# A nanobody against a cyanobacterial dual specificity phosphatase

The starting design is a 124-residue nanobody that sits against its target, a dual specificity protein phosphatase family protein from Cyanophyceae, mainly through CDR3.

Target sequence: MRQFRKLFGQTKSREANLPQTDSTTPHDTGDLQHDSHRHHLSWIIPGKLAVGGLPQMGDGAILAREKIKVVLSLCAQSEGTLPEDVVQKFRCLRFILPDSHYILGLQPNQLEQVVELIHTHIQSQQPIYVHCLAGMERSPTACIAYLCLHHDMELWEAINCVKQAHPNARPTEGQVQIIRDLIRQPQSFHNIFSD

Starting nanobody: QVQLVESGGGLVQAGGSLRLSCAASRRTFSIGVMAWFRQAPGKEREFVAKIDWSDGSTTYGDSVKGRFTISRDKGKNTVYLQMDSLKPEDTAVYYCAANLPGLIYFREDDFLYWGQGTQVTVSS

Backbone model:
């Protein structure tokens, strides 16, 4: 019988999505008129790992206020370009994962590489924002896999943790299966740094 | 943690040559790109050369083009910088840097892993 376990307590998205951040600073009135309600930043691990969709122009201020240092894009540039205020303010990296509609779907080694990239930045105390286009499939999948591999969570625990923090998370059955495959057959990437 | 270890630095007369080496601490470390940077006292870090690990393609900074040659030994997970026709302005700490395969960097000088550096001093 397994209990749902929350990392570092406050994994609910409520703290990461505080509405007052938009209305409490008058100089922060840049046009955030923004039916991009599916484009939310959510803390999976407070102060370390955040997830969401493609940043829009002006989101650089939000990411800076949340103390994000690194933006990792899992979508291709053809799906959406990072806005200039984000590219100029943050360390921006891209590791493209296939969209769930592609015939050549997500592979375990791709997911493992993303997980290790996230880990490297967290271990270097650089809070990282991991996003895809809508923040619903690829970036939540990466966060779930990270929790399994580096926080010793069972898959169901990690899924619940991510969905509680980021309610828009909707990894596909195929993506969840890739996480299962990765957990069962750790790749040489885990051993790359140990003798 | 991957460590990059530079060696081969030292004192050399103008017109001389040196060969720098940089090895990843583990033979199984996956390399996408390796590069050399340098930093002279009071100056910003400068790109020197980079090599794509898979196809061996190289890129050089303008100030070293034609004098420096970057190469790799995939079996040893090691990158080399052959520095010929050295000038006093080549005096700097030389840093090795590496990035993973499949990762796209938005800035040309952005690397995940850095060595501690090795001093190169070219006397007039």
């Amino acid at each position: 019988m397994r209990q749902f376990r929350k990392l570092f307590g406050q994994t609910k998205s409520r703290e990461a999505n505080l509405p007052q951040t938009d209305s409490t600073t008058p100089h922060d009135t840049g046009d955030l008129q923004h039916d991009s309600h599916r484009h939310h930043l959510s803390w999976i691990i407070p102060g370390k790992l955040a997830v969401g969709g493609l940043p829009q122009m002006g989101d650089g201020a939000i990411l800076a206020r949340e103390k994000i240092k690194v933006v990792l894009s899992l979508c291709a540039q053809s799906e959406g370009t990072l806005p200039e205020d984000v590219v100029q303010k943050f360390r921006c990296l891209r590791f493209i994962l296939p969209d769930s509609h592609y015939i050549l779907g997500l592979q375990p080694n791709q997911l493992e590489q993303v997980v290790e990239l996230i880990h490297t930045h967290i271990q270097s105390q650089q809070p990282i924002y991991v996003h895809c286009l809508a923040g619903m499939e690829r970036s939540p999948t990466a966060c779930i896999a990270y929790l399994c591999l580096h926080h010793d969570m069972e898959l169901w625990e990690a899924i619940n943790c991510v969905k509680q923090a980021h309610p828009n998370a909707r990894p596909t059955e195929g993506q969840v299966q890739i996480i299962r495959d990765l957990i069962r057959q750790p790749q040489s990437f885990h051993n790359i740094f140990s003798d | 943690q991957v460590q990059l270890v530079e060696s081969g630095g030292g004192l050399v007369q103008a017109g001389g040559s040196l060969r720098l080496s940089c090895a990843a601490s583990r033979r199984t470390f996956s390399i996408g790109v390796m590069a050399w940077f340098r930093q002279a006292p009071g100056k910003e870090r400068e790109f020197v050369a980079k090599i794509d690990w898979s196809d061996g393609s190289t890129t050089y900074g303008d100030s070293v083009k034609g004098r420096f040659t970057i190469s790799r030994d995939k079996g040893k997970n090691t990158v080399y910088l052959q520095m010929d026709s050295l000038k006093p302005e080549d005096t700097a700490v030389y840093y090795c840097a590496a990035n993973l395969p499949g990762l796209i960097y938005f800035r040309e000088d952005d690397f995940l892993y850095w060595g501690q550096g090795t001093q190169v001093t070219v006397s007039s």

Numbering is sequential along each chain rather than by an antibody scheme. In CDR3, I104 and F106 form backbone hydrogen bonds with R94 and C92 of a target strand, while D110 and F111 engage the strand's R91. The binder's L103 and L112 rest against L117 of a target helix, and F29 in CDR1 meets target F193.

Every structure and binding effect described here is computed, not measured. Each trial makes substitutions in the parent, the best design so far, and is compared with it.

## Trial 1: F106V

F106V is inferior by the score. The parent's phenylalanine lies against target L82, V87, C92, L93 and R94, whereas the variant cannot be placed with confidence. Valine is probably too short to span this largely hydrophobic patch.

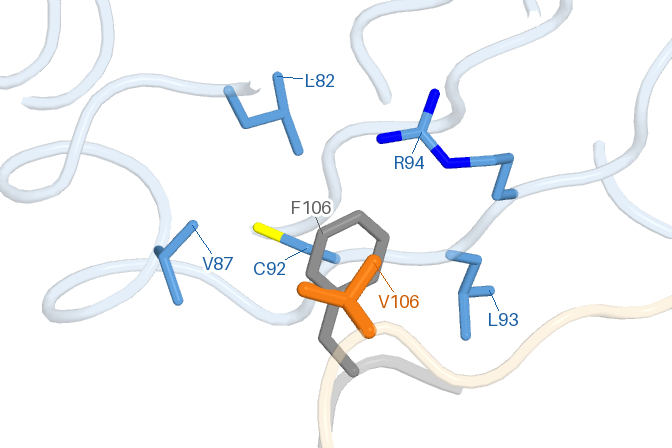
F106V near target L82, V87, C92, L93 and R94, with the old side chain gray, the new one orange and target residues blue. These views use one predicted model apiece and draw its polar contacts as dashes; the text follows the consensus of the predictions, so the two can differ.

## Trial 2: F106M/D110Y

The score puts F106M/D110Y below the parent, and its binding mode is uncertain. Methionine replaces the ring on the target's L82/V87 patch with a flexible chain, and tyrosine removes the charge paired with target R91. Either loss could be responsible.

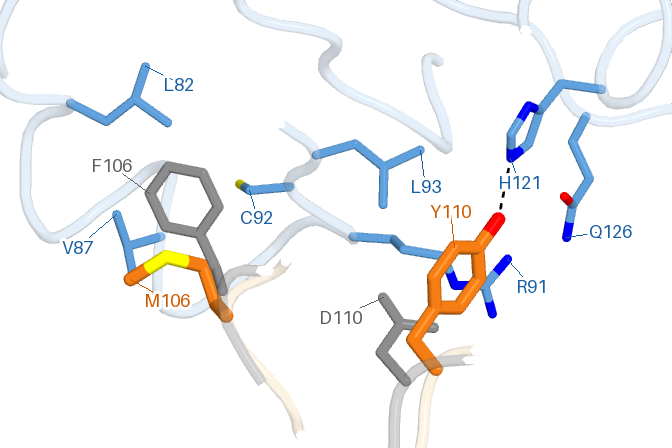
F106M/D110Y with target L82, V87, R91, C92 and L93.

## Trial 3: S30N/G102P

S30N/G102P is also inferior, with no reliable placement. In the parent, S30 only grazes target I192, and G102 brushes R94 and F95. Proline may constrain CDR3 just before it pairs with the strand, but its effect cannot be separated from that of the asparagine.

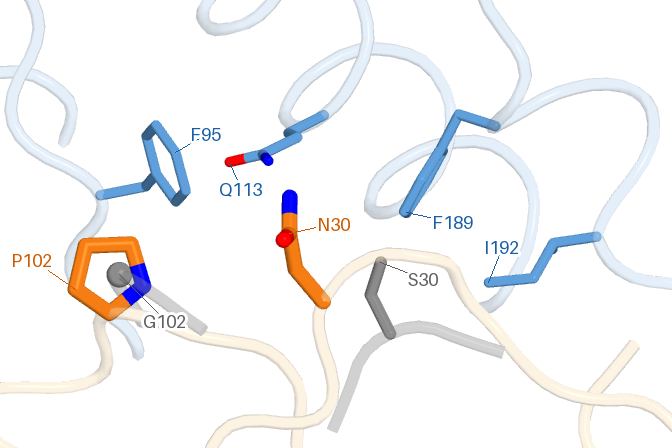
S30N/G102P laid onto the parent's pose, near target F95, Q113, F189 and I192.

## Trial 4: S30Y

S30Y scores about level with the parent and is not kept. The binder repositions, and where serine lightly touched target I192, tyrosine finds no lasting partner. This CDR1 position appears to tolerate bulk without profiting from it.

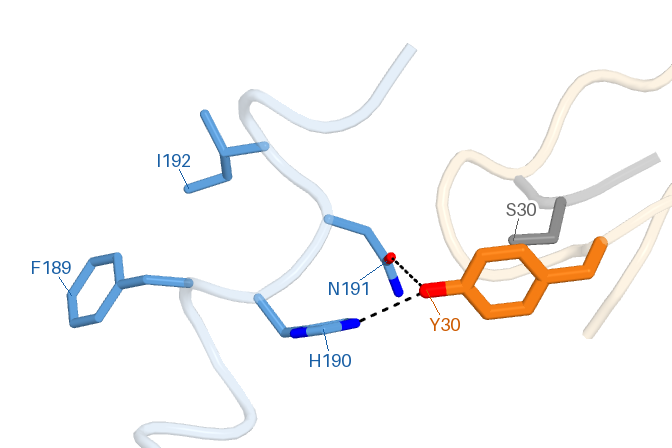
S30Y beside target F189, H190, N191 and I192.

## Trial 5: F111D

By the score, F111D is inferior. The parent's F111 hydrogen bonds to target R91 through its backbone, which aspartate could do in principle, yet the variant has no dependable pose. The contacts do not explain this, though the ring may help shape CDR3.

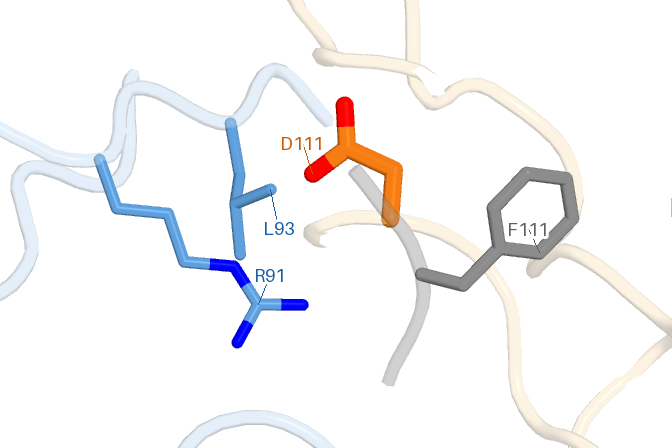
F111D near target R91 and L93.

## Trial 6: I104D

I104D proves inferior, leaving the complex poorly defined. Isoleucine both pairs with the backbone of target R94 and lies against that residue. An acid might seem a good match for arginine, but aspartate offers little nonpolar surface and favors strand geometry less, which may undermine the pairing.

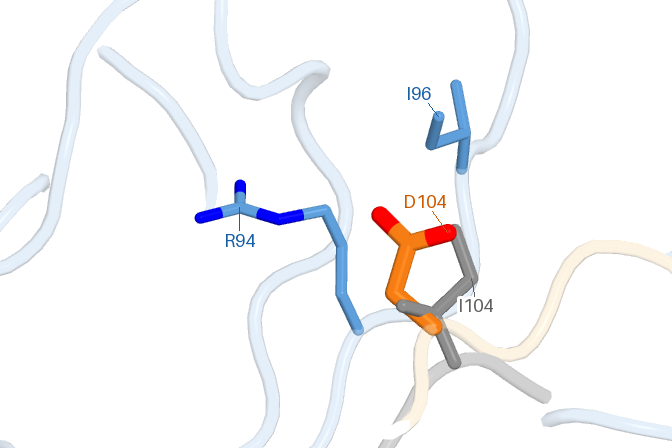
I104D beside target R94 and I96.

## Trial 7: D110S

D110S yields an inferior score. The parent's aspartate sits against target R91 in a salt bridge, and with the shorter, neutral serine no trustworthy pose emerges. This single substitution suggests that the charge pair helps anchor CDR3.

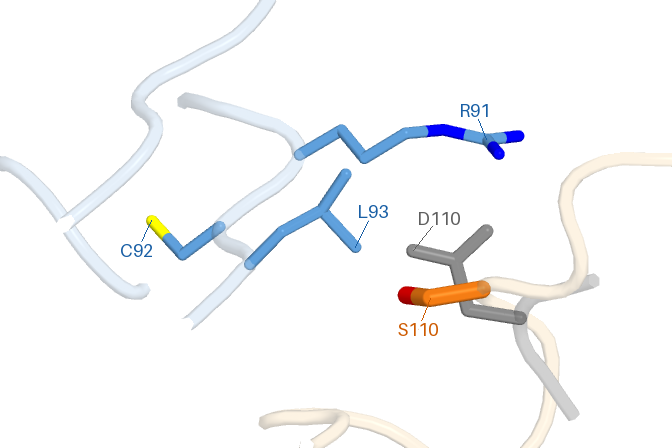
D110S with target R91, C92 and L93.

## Trial 8: S30D/D110Y

S30D/D110Y is inferior to the parent, and its position on the target is unresolved. S30 had only a marginal contact with target I192, while D110 supplied the salt bridge to R91. Given D110S, losing the bridge is the likelier cause, although S30D may contribute.

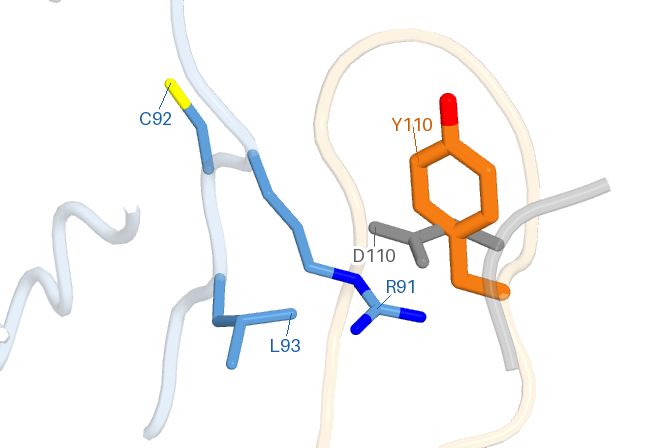
The D110Y substitution with target R91, C92 and L93.

## Trial 9: T28R/F29L

T28R/F29L is superior by the score and becomes the parent. The binder settles differently: T28 had skimmed target N191 and I192, whereas R28 forms a salt bridge with E112 and a hydrogen bond to Q187. Position 29 gives up its packing against target F193 for a light touch on E116. A long, positive side chain suits this acidic helix and plausibly drives the gain, but neither substitution is tested alone.

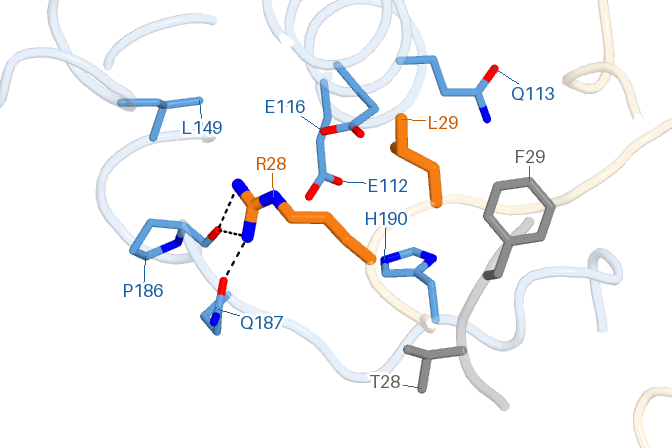
T28R/F29L with the old binder laid onto the new pose, near target E112, Q113, E116 and Q187.

## Trial 10: F106Y

F106Y leaves the score essentially unchanged, so phenylalanine stays. Tyrosine still covers target L82, V87 and C92, and it hydrogen bonds to R94 and, backbone to backbone, to C92. The binder moves, however, losing this position's packing against L93 and R94, as well as the contact of I104 with target I96. Gains and losses seem to cancel, and either ring appears to serve here.

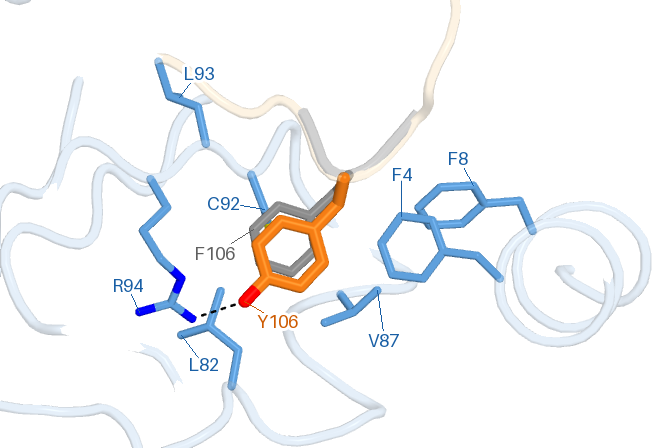
F106Y with the old binder laid onto the new pose, among target L82, V87, C92, L93 and R94.

## Trial 11: Y105V

Y105V is far superior by the score and is carried forward. Y105 lay against target L93 in the starting design but has no consistent contact in the current parent, and valine only brushes C92 and L93. So little contact cannot account for so large a gain. One possibility is that a small, beta-branched residue steadies the extended backbone between I104 and F106.

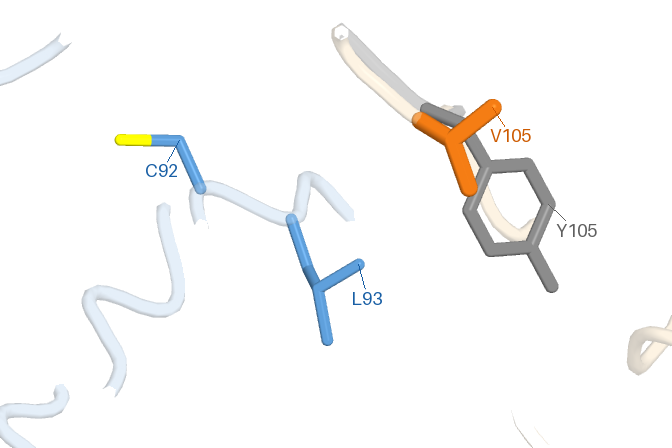
Y105V beside target C92 and L93.

## Trial 12: S30G

With S30G the score is superior again, and the variant becomes the parent. Serine had grazed target Q113, and glycine has no stable contact. The gains appear elsewhere as the binder adjusts: its R27 hydrogen bonds to target Q113 and forms a salt bridge with E116, while the backbone of its Q1 also bonds to E116. Glycine may allow CDR1 a conformation that brings R27 to the helix.

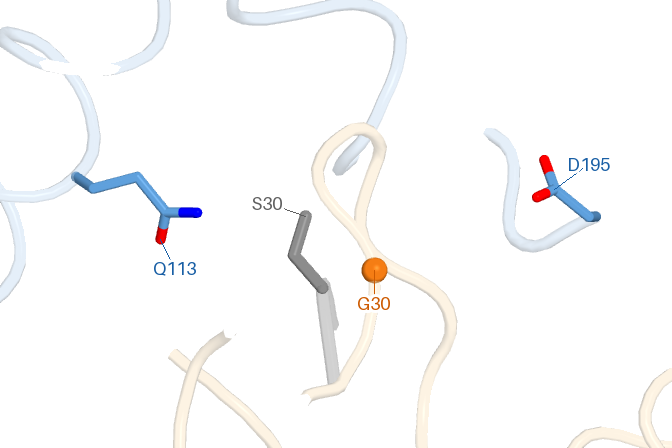
S30G near target Q113 and D195.

## Trial 13: R107Y/D110P

R107Y/D110P is far inferior, and the prediction settles on no credible pose. In the parent, R107 hydrogen bonds to the backbone of target V87 and D110 pairs with R91. Both charges are removed, and proline also restricts the loop. The result agrees with the other D110 variants but says little about R107 alone.

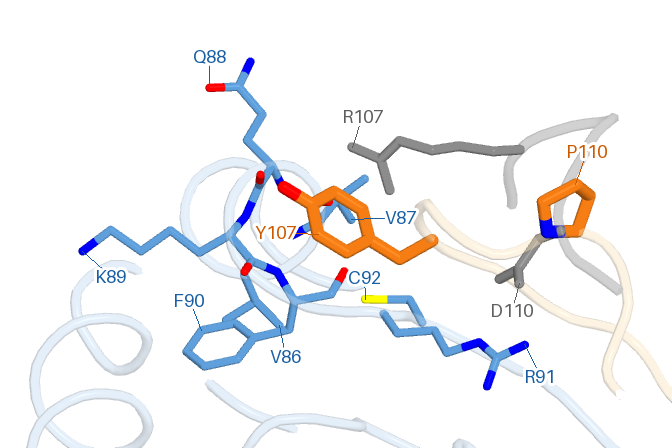
R107Y/D110P laid onto the parent's pose, near target V87, Q88 and R91.

## Trial 14: L103Y

The score for L103Y is far inferior to the parent's. Leucine lies against target L93 and L117, linking the strand and the helix, while the tyrosine variant cannot be positioned reliably. A rigid ring with a polar tip probably fits this hydrophobic junction poorly.

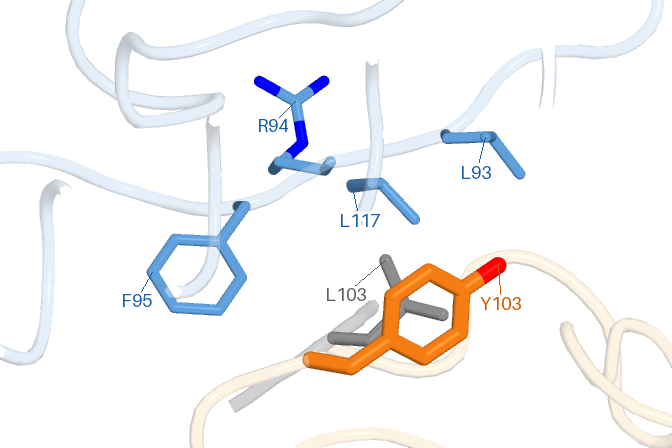
L103Y with target L93, R94, F95 and L117.

## Trial 15: R26Y/L112Y

R26Y/L112Y comes out far inferior. Position 26 trades packing against target D195 for glancing contact with F189 and H190. The binder's Y112 keeps leucine's contact with L117, adds R91, L93, T120 and H121, and hydrogen bonds to H121. But the binder is displaced, breaking the contacts of its Q1, R27 and L100 with target E116, Q113 and L117, respectively. Local gains apparently fail to offset these losses, and either substitution could cause the move.

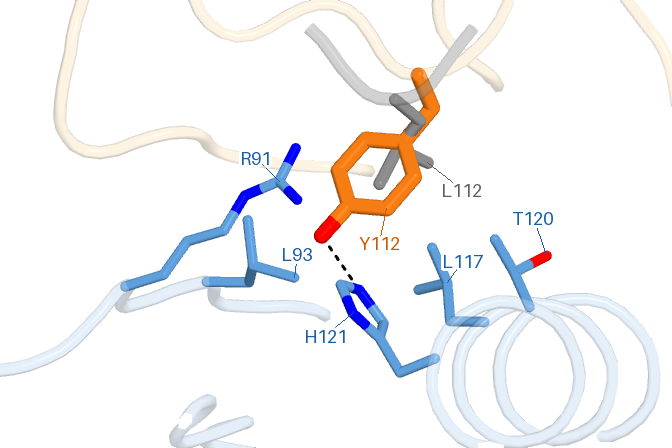
The L112Y substitution among target R91, L93, L117, T120 and H121.

## Trial 16: L103G/L112P

L103G/L112P is likewise far inferior by the score, with no convincing placement. Both leucines contact target L117 in the parent, and L103 also reaches L93. Glycine removes one hydrophobic side chain and proline shortens the other while constraining the backbone, so the cost could come from packing, loop shape or both.

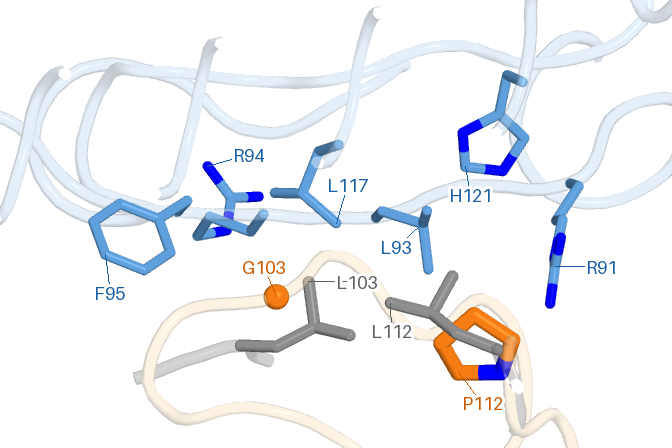
L103G/L112P laid onto the parent's pose, near target L93, F95, L117 and H121.

## Trial 17: R28T/L100T

For R28T/L100T, the score is far inferior. R28 had a salt bridge with target E112, a hydrogen bond to Q185 and contact with H190, whereas threonine merely rests against E112 and E116. T100 retains target L117 and gains a hydrogen bond to R91 but gives up E116. The binder reorients, and its Q1 and R27 lose their bonds to the helix. This fits a useful role for R28 without isolating it.

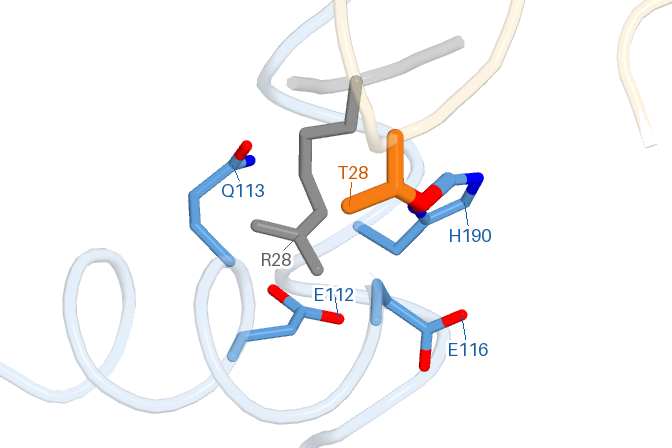
The R28T substitution with the old binder laid onto the new pose, near target E112, Q113, E116 and H190.

## Trial 18: L112R

L112R is far inferior by the score. Arginine leaves leucine's partner, target L117, to lie against T120 and hydrogen bond with it. As the binder shifts, Q1 and R27 lose their bonds to target E116, and R27 its bond to Q113. A long, charged side chain seems a poor replacement for the nonpolar contact that helps seat the binder.

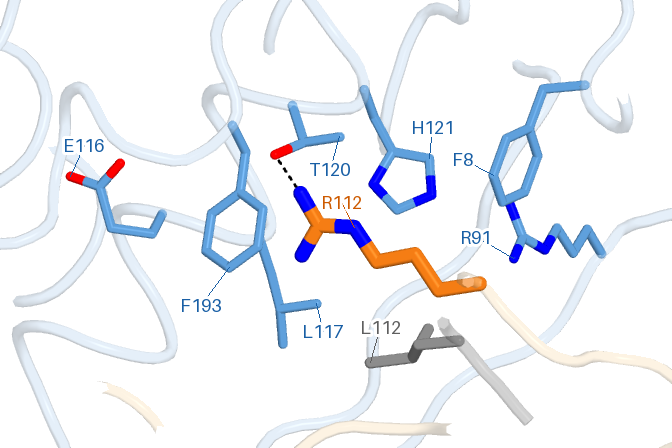
L112R with target E116, L117, T120 and H121.

## The design with T28R/F29L/S30G/Y105V

The best design overall is the parent from trial 12, carrying T28R/F29L/S30G/Y105V. It is far superior to the start by the score, and its interface is predicted with confidence.

Final nanobody: QVQLVESGGGLVQAGGSLRLSCAASRRRLGIGVMAWFRQAPGKEREFVAKIDWSDGSTTYGDSVKGRFTISRDKGKNTVYLQMDSLKPEDTAVYYCAANLPGLIVFREDDFLYWGQGTQVTVSS

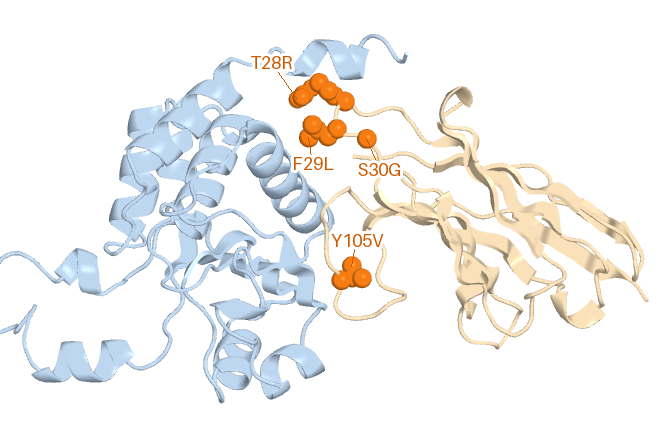
The whole final complex, with the target pale blue, the binder pale orange and the side chains that differ from the start as orange spheres.

## What this target wants from a binder

The predictions favor a CDR3 that runs along the target's R91–F95 strand. They call for isoleucine at binder position 104, paired with R94, a small valine at 105, an aromatic ring at 106 over L82 and V87, and an acid at 110 facing R91. F111 is worth keeping, although its modelled contact is through the backbone. Leucines at 103 and 112 suit the hydrophobic surface around target L117.

On the helix bearing target E112, Q113 and E116, the predictions favor arginines at binder positions 27 and 28, with glycine at 30. Binder L29, L100, P101 and Y113 also contact this helix, but their individual contributions are untested.

The computed results argue against aspartate at 104 or 111, valine at 106, loss of the acid at 110, tyrosine at 103 and arginine at 112. Proline in CDR3 merits caution, though it is only introduced alongside other substitutions. A new local contact is not enough: variants that gain one while disturbing the binder's hold on Q113 and E116 are predicted to fare much worse.